The starting design is an 87-residue helical minibinder against the ATP synthase epsilon chain from Cyanophyceae. Its first three helices lie mainly against the target's strands, while its third and fifth meet a target helix.

Target sequence: MANTFELTLLLPDRVLLSVQATKVGGDAVNGSFVVLPRHIDFVTVLIPGILSVQKDTAEQIYLAIDQGILVKRGASVWISVLQAIQGDNLEQLDQTVEQEFRQLDERQKQTRTALIQLEANFMRGMTNFGKAYRDV

Starting design: MKVNKYMRELFKIAIEEGRMEDLVKAAAGQPRIMFEFFEAIREEGQEEEMLEVMKEFLENAPEDDPDAKTMKILYEYFLKEYEEDQQ

The two are predicted to dock like this:
Amino acid sequence: MANTFELTLLLPDRVLLSVQATKVGGDAVNGSFVVLPRHIDFVTVLIPGILSVQKDTAEQIYLAIDQGILVKRGASVWISVLQAIQGDNLEQLDQTVEQEFRQLDERQKQTRTALIQLEANFMRGMTNFGKAYRDV
Amino acid sequence: MKVNKYMRELFKIAIEEGRMEDLVKAAAGQPRIMFEFFEAIREEGQEEEMLEVMKEFLENAPEDDPDAKTMKILYEYFLKEYEEDQQ
């Protein structure tokens, strides 16, 4: 119990990964993090990046992830992300993060106020423009 | 429209643990996450609590915080939607 935690990685409608882990690391809005079994409970928002998981067997798992949430509660860590791709080549995963997740995120950051404003103004039936951006 | 049910379940766990304020702060500037969070809040009937936390964030944000602009638009949208539901 104290030497491992149960890691569950979730996509919007399915469980992608469920393992016993000794470490998980990644990128959050307030910086990079590492969670060990005795880490205090917390919640954070994940940003696009590489998630690294060390299993209790010492095997390393790497995933490219989009935005998400991490919840640690005792010996359980749940991670739900908008998208994830598991891979064994860090260079290819870095390219996926940059080309697929970060470029979309940077465009959203550059226009996020405008997109939110348009979506908010148009969601009540004014136009379908905000609707098109709400779900992407 | 795809429903992000697992993420909403995690938000509900975070709310039960008293982490609403931490999560609102962490999701500031992340509109895709904030929309999912508000939907979970609506399902739990806790819109007033979340709106108060968002308001406090805006009152305490530095003047040049780009996340505060995003939060203000989200706050105004969620507040208006909540008020319409009360009619």

Binder Met7, Leu10 and Phe11 cover a patch around target Ile69 and Ser80, and the second helix rests on target Val43 and Val45. Every structure and binding outcome here is computed rather than measured. Each step makes one edit to the current lead, the best binder so far.

Would Ala26→Gln, replacing a second-helix residue that rests on target Val45, make binding weaker or stronger? Stronger, the prediction says, and this becomes the current lead. Glutamine touches target Val29, Thr44 and Val45, and hydrogen-bonds to Thr44 and the backbone of Val43 and Val45. Its amide probably reaches polar groups along the strand that alanine cannot use.

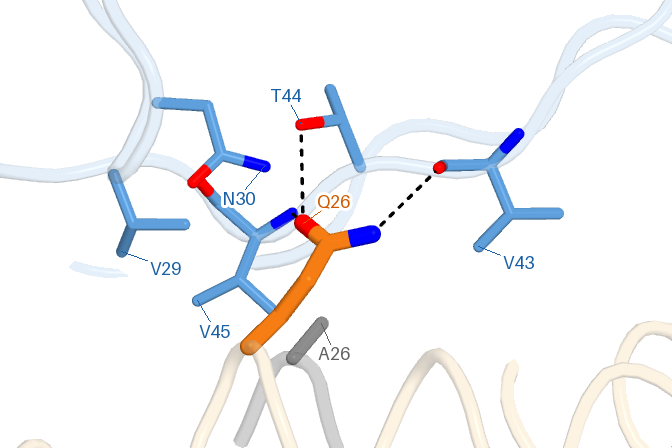
Ala26→Gln, with the old side chain gray, the new one orange, and target residues including Val43, Thr44 and Val45 blue. These views use one predicted model apiece and draw its polar contacts as dashes; only those that persist from model to model count as bonds in the text.

In the binder's third helix, Arg32 forms a salt bridge with target Asp66 and touches Leu82 and the like-charged Arg112. In what direction, if any, would Arg32→Ile move binding? Downward, by prediction. Isoleucine only grazes target Gln67, Leu82 and Gln108, and binder Gln30 loses its hydrogen bond to target Gln67. A wholly hydrophobic side chain may suit these largely polar surroundings poorly.

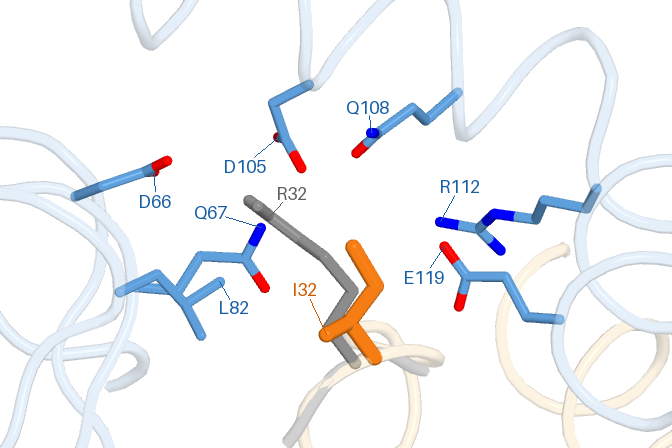
Arg32→Ile among target Asp66, Gln67, Leu82 and Arg112.

Binder Met7, in the first helix, lies along target Ser80, Val81 and Leu82, with a backbone hydrogen bond to Ser80. Which way does Met7→Thr take things? Downward: predicted binding deteriorates sharply. Threonine keeps that bond, adds another to Ser80 and touches target Ile69, but no longer covers Val81 or Leu82. The extra bond apparently cannot replace methionine's long nonpolar reach.

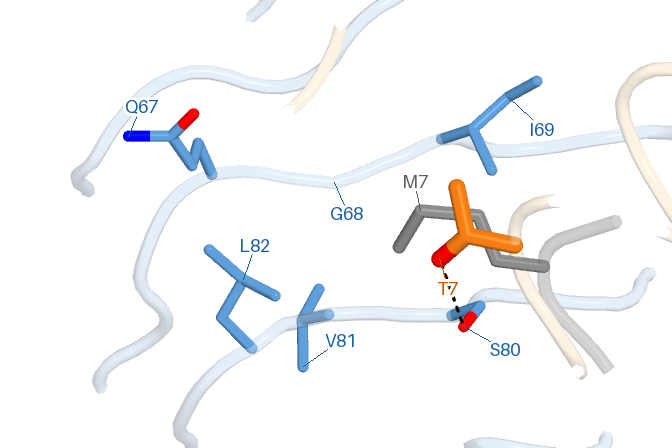
Met7→Thr beside target Ile69, Ser80, Val81 and Leu82.

Does Gln26→Asn, shortening the side chain bonded to target Val43, Thr44 and Val45, help, hurt or do neither? It hurts predicted binding badly. Asparagine touches target Val29 and Val45 but makes none of those hydrogen bonds. With one methylene fewer, the same amide probably falls short of the strand.

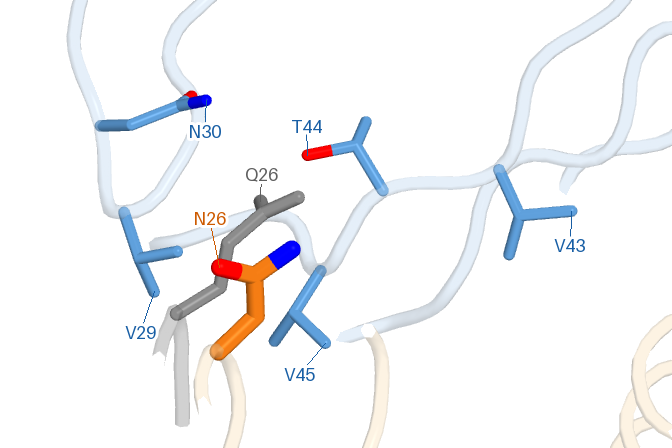
Gln26→Asn with target Val29, Val43, Thr44 and Val45.

Phe11 in the binder's first helix sits against target Ile69. Would the Phe11→Trp variant bind more weakly or more strongly? Far more weakly, in the model. Tryptophan still meets Ile69, but binder Met7 loses target Leu82, and binder Gln26 sits less snugly on target Thr44. The larger ring may push its neighbours out of place.

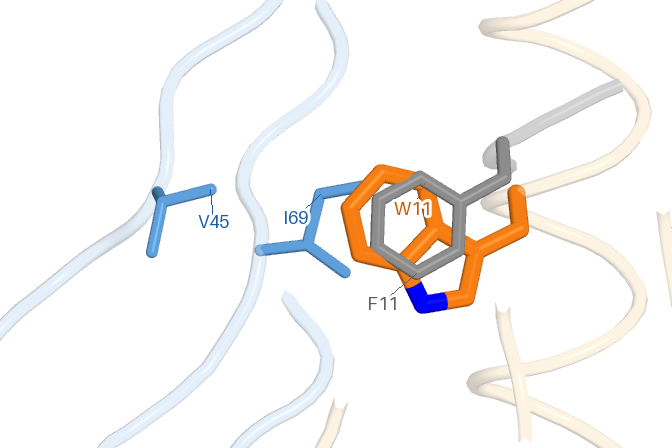
Phe11→Trp next to target Ile69.

Along the same helix, binder Ile13 only brushes target Val71 and Arg73. Where, if anywhere, would Ile13→Pro move binding? Steeply downward, as computed. Proline grazes Arg73, the binder shifts, and its Met7 loses the backbone bond to target Ser80. Losing isoleucine's bulk may undermine the helix's placement, and proline's tendency to disrupt helices could add to that.

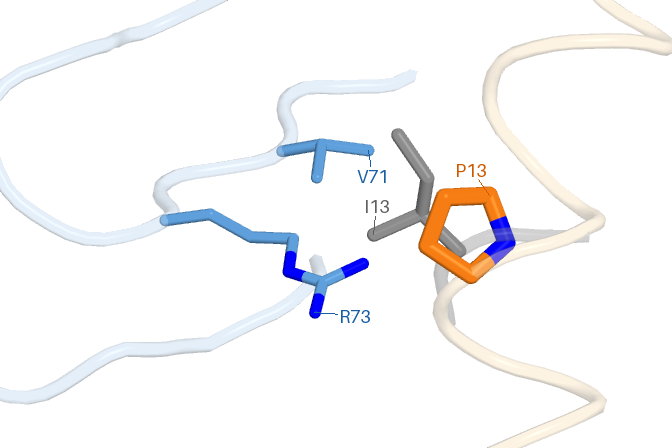
Ile13→Pro near target Val71 and Arg73.

In the current lead, third-helix Phe35 leans on target Ile116 and Ala120. What change, if any, follows Phe35→His? Predicted binding deteriorates greatly. Histidine finds no lasting target contact, and binder Gln26 loses its bond to the backbone of target Val43. This nonpolar face of the target helix likely prefers the greasier ring.

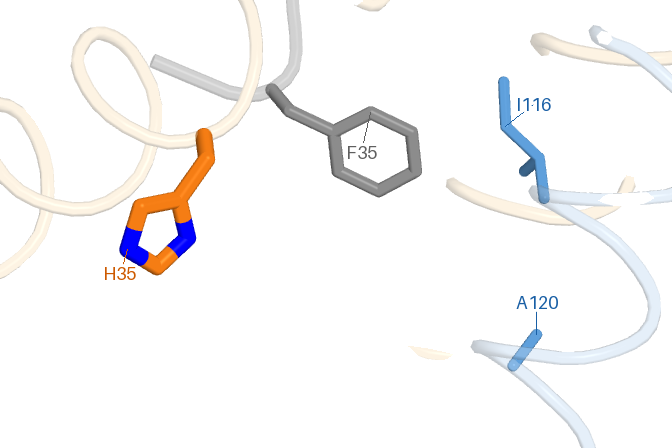
Phe35→His with target Ile116 and Ala120.

Is Ala14→Glu, at a first-helix position touching target Val43, helpful, harmful or neutral? Neutral, by prediction, so alanine stays. Glutamate contacts target Val43 and Val71 and forms a salt bridge with Arg73, but binder Met7 and Leu10 give up some packing. The gains and losses may cancel.

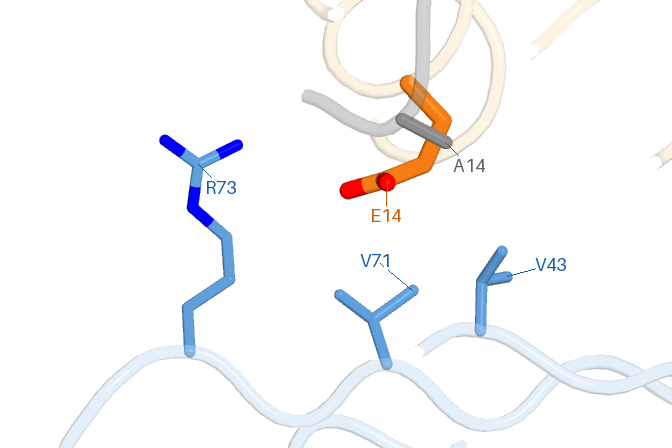
Ala14→Glu beside target Val43, Val71 and Arg73.

Binder Glu17, also in the first helix, has a salt bridge with target Arg73. Would Glu17→Ala weaken binding or strengthen it? Probably neither; the predictions are roughly equal, and the edit is not kept. Alanine makes no consistent target contact, which suggests the bridge adds little, as is common when water competes for the charges.

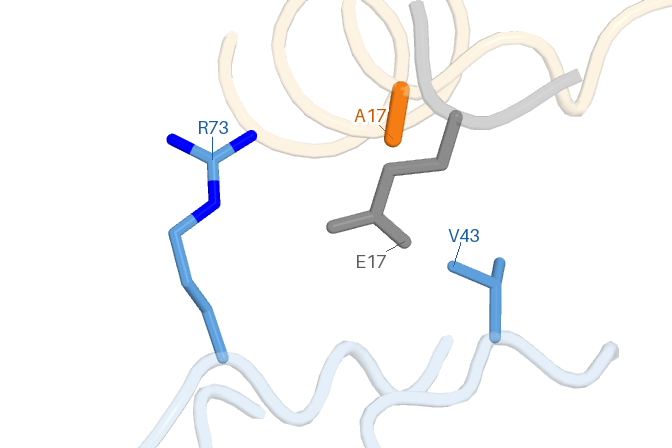
Glu17→Ala near target Val43 and Arg73.

Gly29 sits in a binder loop, just within reach of target Lys109. In what direction would Gly29→Ser move binding? Far downward, the model indicates. Serine only skims target Val29 and Lys109, while binder Gln26 loses its hydrogen bonds to target Val43 and Thr44. Glycine's backbone freedom may let the loop turn in a way that positions that glutamine.

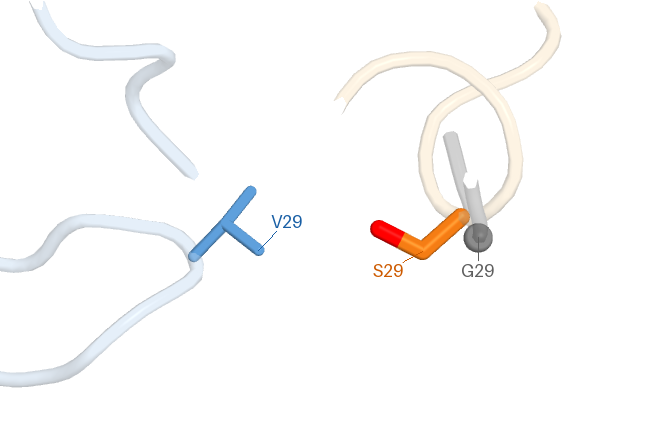
Gly29→Ser with target Val29.

For Ile13→Ala, trimming the first-helix residue that lightly touches target Val71 and Arg73, which way does binding go? Downward: it is predicted to deteriorate severely. The variant has no reliable placement on the target, so contacts cannot explain the result. Since alanine suits helices, isoleucine's bulk itself seems to matter, perhaps by supporting the binder's fold.

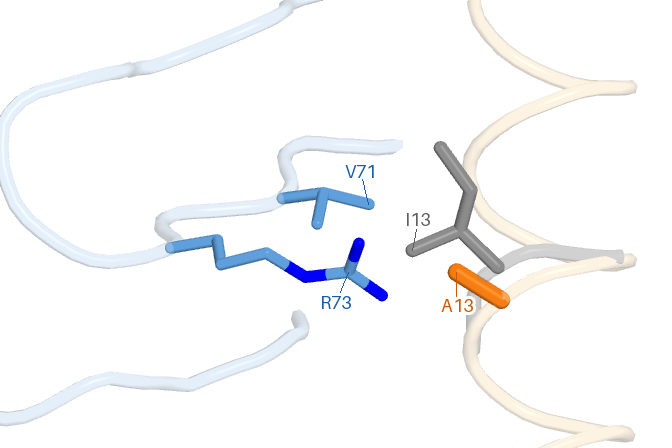
Ile13→Ala, with the variant laid onto the earlier design's pose near target Val71 and Arg73.

Val3, in the binder's opening loop, makes glancing contact with target Pro12. Does Val3→Ile help, hurt or leave things alone? It hurts, according to the prediction. Isoleucine touches Pro12 just as lightly, and binder Phe35 loses contact with target Ile116. The local contacts offer no clear reason.

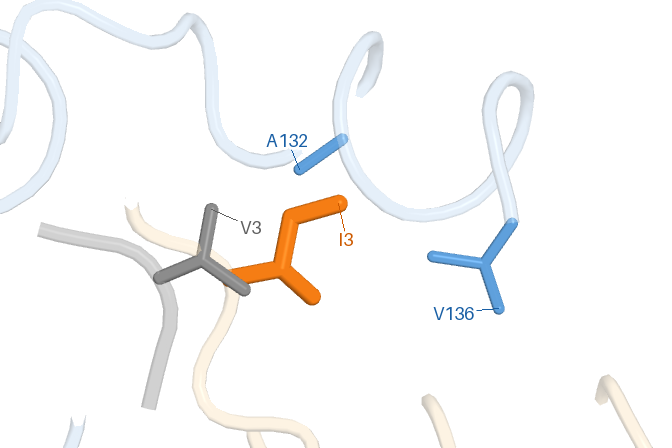
Val3→Ile with target Ala132 and Val136.

Would Phe11→His, changing the first-helix ring that rests on target Ile69, give weaker or stronger binding? Much weaker, as modelled. No dependable bound arrangement emerges, so there are no new contacts to read. A smaller, more polar ring is plausibly a poor partner for isoleucine's hydrocarbon side chain.

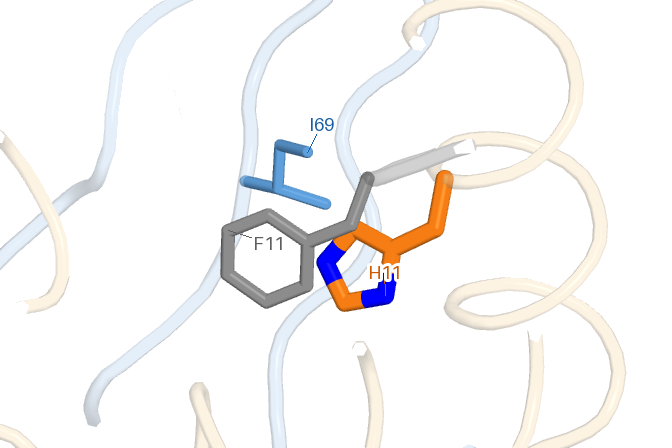
Phe11→His beside target Ile69.

Binder Lys2, in the opening loop, grazes target Asp13. In what direction, if any, would Lys2→His move binding? None; predicted binding stays put, and so does the current lead. Histidine has no persistent target contact, and the lysine probably had little to lose.

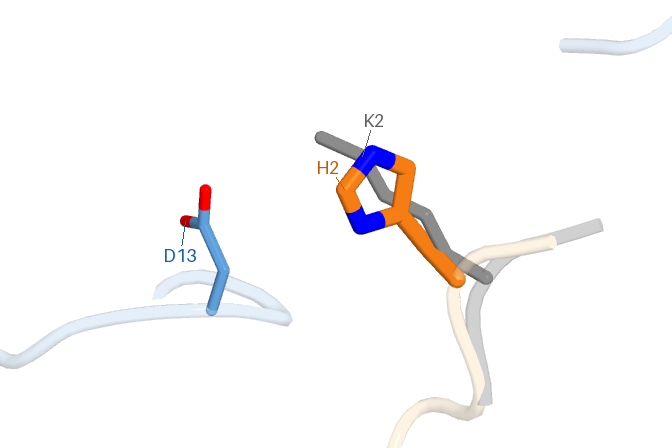
Lys2→His near target Asp13, with the old binder laid onto the new pose.

Arg19 in the binder's second helix lies against target Val43. What is the direction of any change with Arg19→Tyr? Upward: predicted binding improves, and Tyr19 joins Gln26 in the current lead. Tyrosine contacts target Phe42 as well as Val43 and hydrogen-bonds to the backbone of Asp41, while binder Leu23 gains target Ile69. Arginine makes a similar bond in the starting design, so the ring's fit against nonpolar residues may be the more important difference.

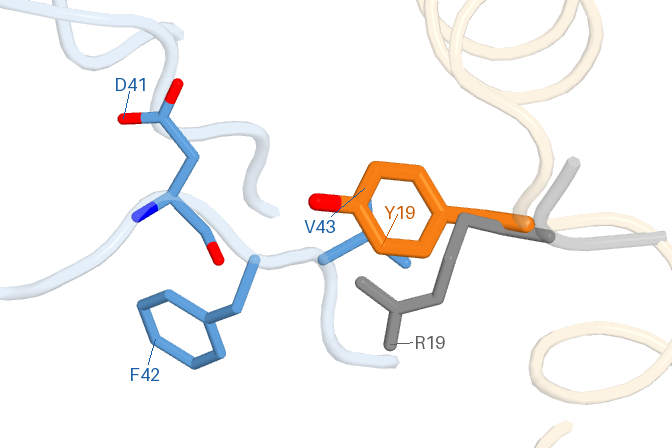
Arg19→Tyr with target Asp41, Phe42 and Val43.

Binder Arg32 now forms salt bridges with target Asp66 and Asp105 and touches Leu82. Is Arg32→Thr a help, a hindrance or neutral? Neutral in the prediction, and arginine is retained. Threonine only brushes target Gln67, Leu82, Gln108 and Arg112, and binder Gln30 again loses its bond to Gln67. Both that bond and the bridges therefore look dispensable. Isoleucine may have fared worse because it is larger and less polar, though it was tried in an earlier lead.

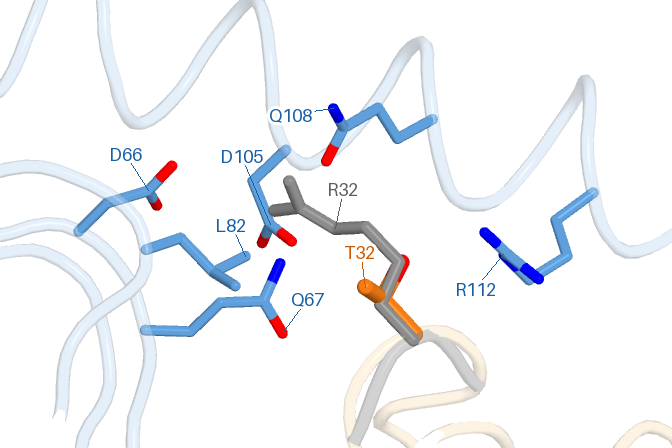
Arg32→Thr among target Asp66, Leu82, Asp105 and Arg112.

In the binder's fifth helix, Ile73 rests on target Thr113 and Ile116. Would the Ile73→Tyr variant bind more weakly or more strongly? Probably neither; the two are computed to be about equal, so isoleucine remains. Tyrosine keeps Ile116 and trades Thr113 for target Gln117, apparently an even exchange along the helix.

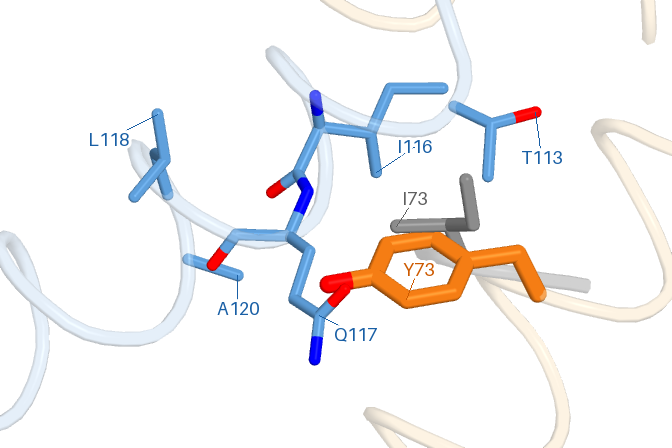
Ile73→Tyr beside target Thr113, Ile116 and Gln117.

Where would Phe11→Tyr, adding a hydroxyl to the ring against target Ile69, move binding? A long way downward, by prediction. Tyrosine still touches Ile69, but the binder shifts: its Met7 loses the backbone bond to target Ser80, and its Leu23 loses Ile69. Together with tryptophan and histidine, this suggests a site that tolerates neither added bulk nor added polarity.

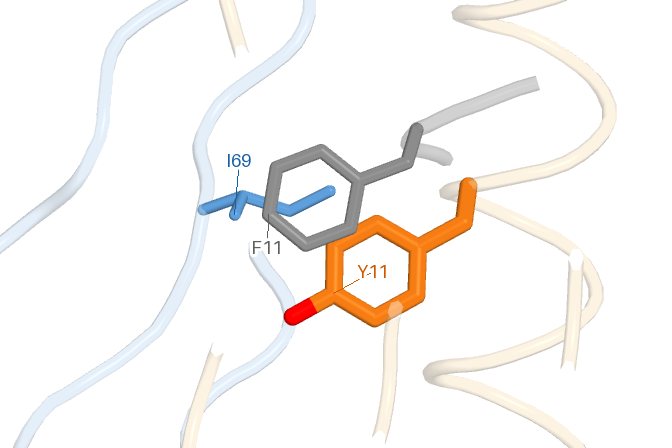
Phe11→Tyr next to target Ile69.

The best design overall carries Ala26→Gln and Arg19→Tyr. It is predicted to bind far better than the starting design, and its interface is modelled with confidence.

Final design: MKVNKYMRELFKIAIEEGYMEDLVKQAAGQPRIMFEFFEAIREEGQEEEMLEVMKEFLENAPEDDPDAKTMKILYEYFLKEYEEDQQ

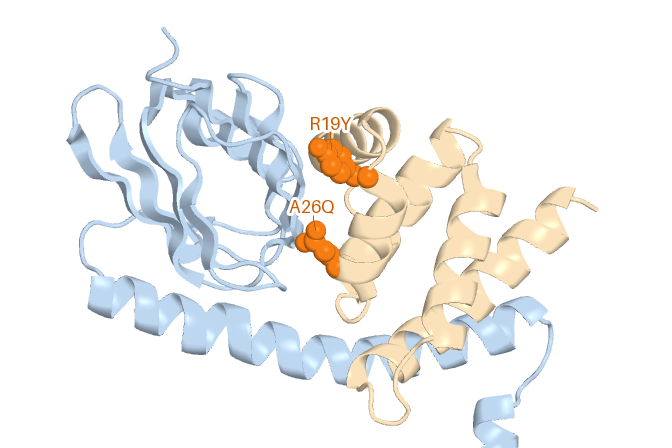
The whole final complex, with the target pale blue, the binder pale orange, and the changed side chains, Tyr19 and Gln26, as orange spheres.

For this target, the predictions favor a closely fitted hydrophobic centre bordered by hydrogen bonds to the target's backbone. In the binder, that means a long nonpolar methionine at position 7 over target Val81 and Leu82, and phenylalanine at 11 on target Ile69. Position 26 does best with glutamine, long enough to bond along target Val43 to Val45, and position 19 with tyrosine beside target Asp41 and Phe42. Binder Leu10, Leu23 and Ile33 also line the interface but are untested.

The predictions also favor keeping binder Ile13, Gly29, Phe35 and, less strongly, Val3, although their target contacts are light or variable. Binder positions 2, 14, 17 and 73 each accept the substitution tried, and 32 accepts threonine but not isoleucine. Salt bridges appear to buy little. The things to avoid are shortening binder Met7 or Gln26, altering the ring of Phe11, and assuming that a residue with little target contact is free to change.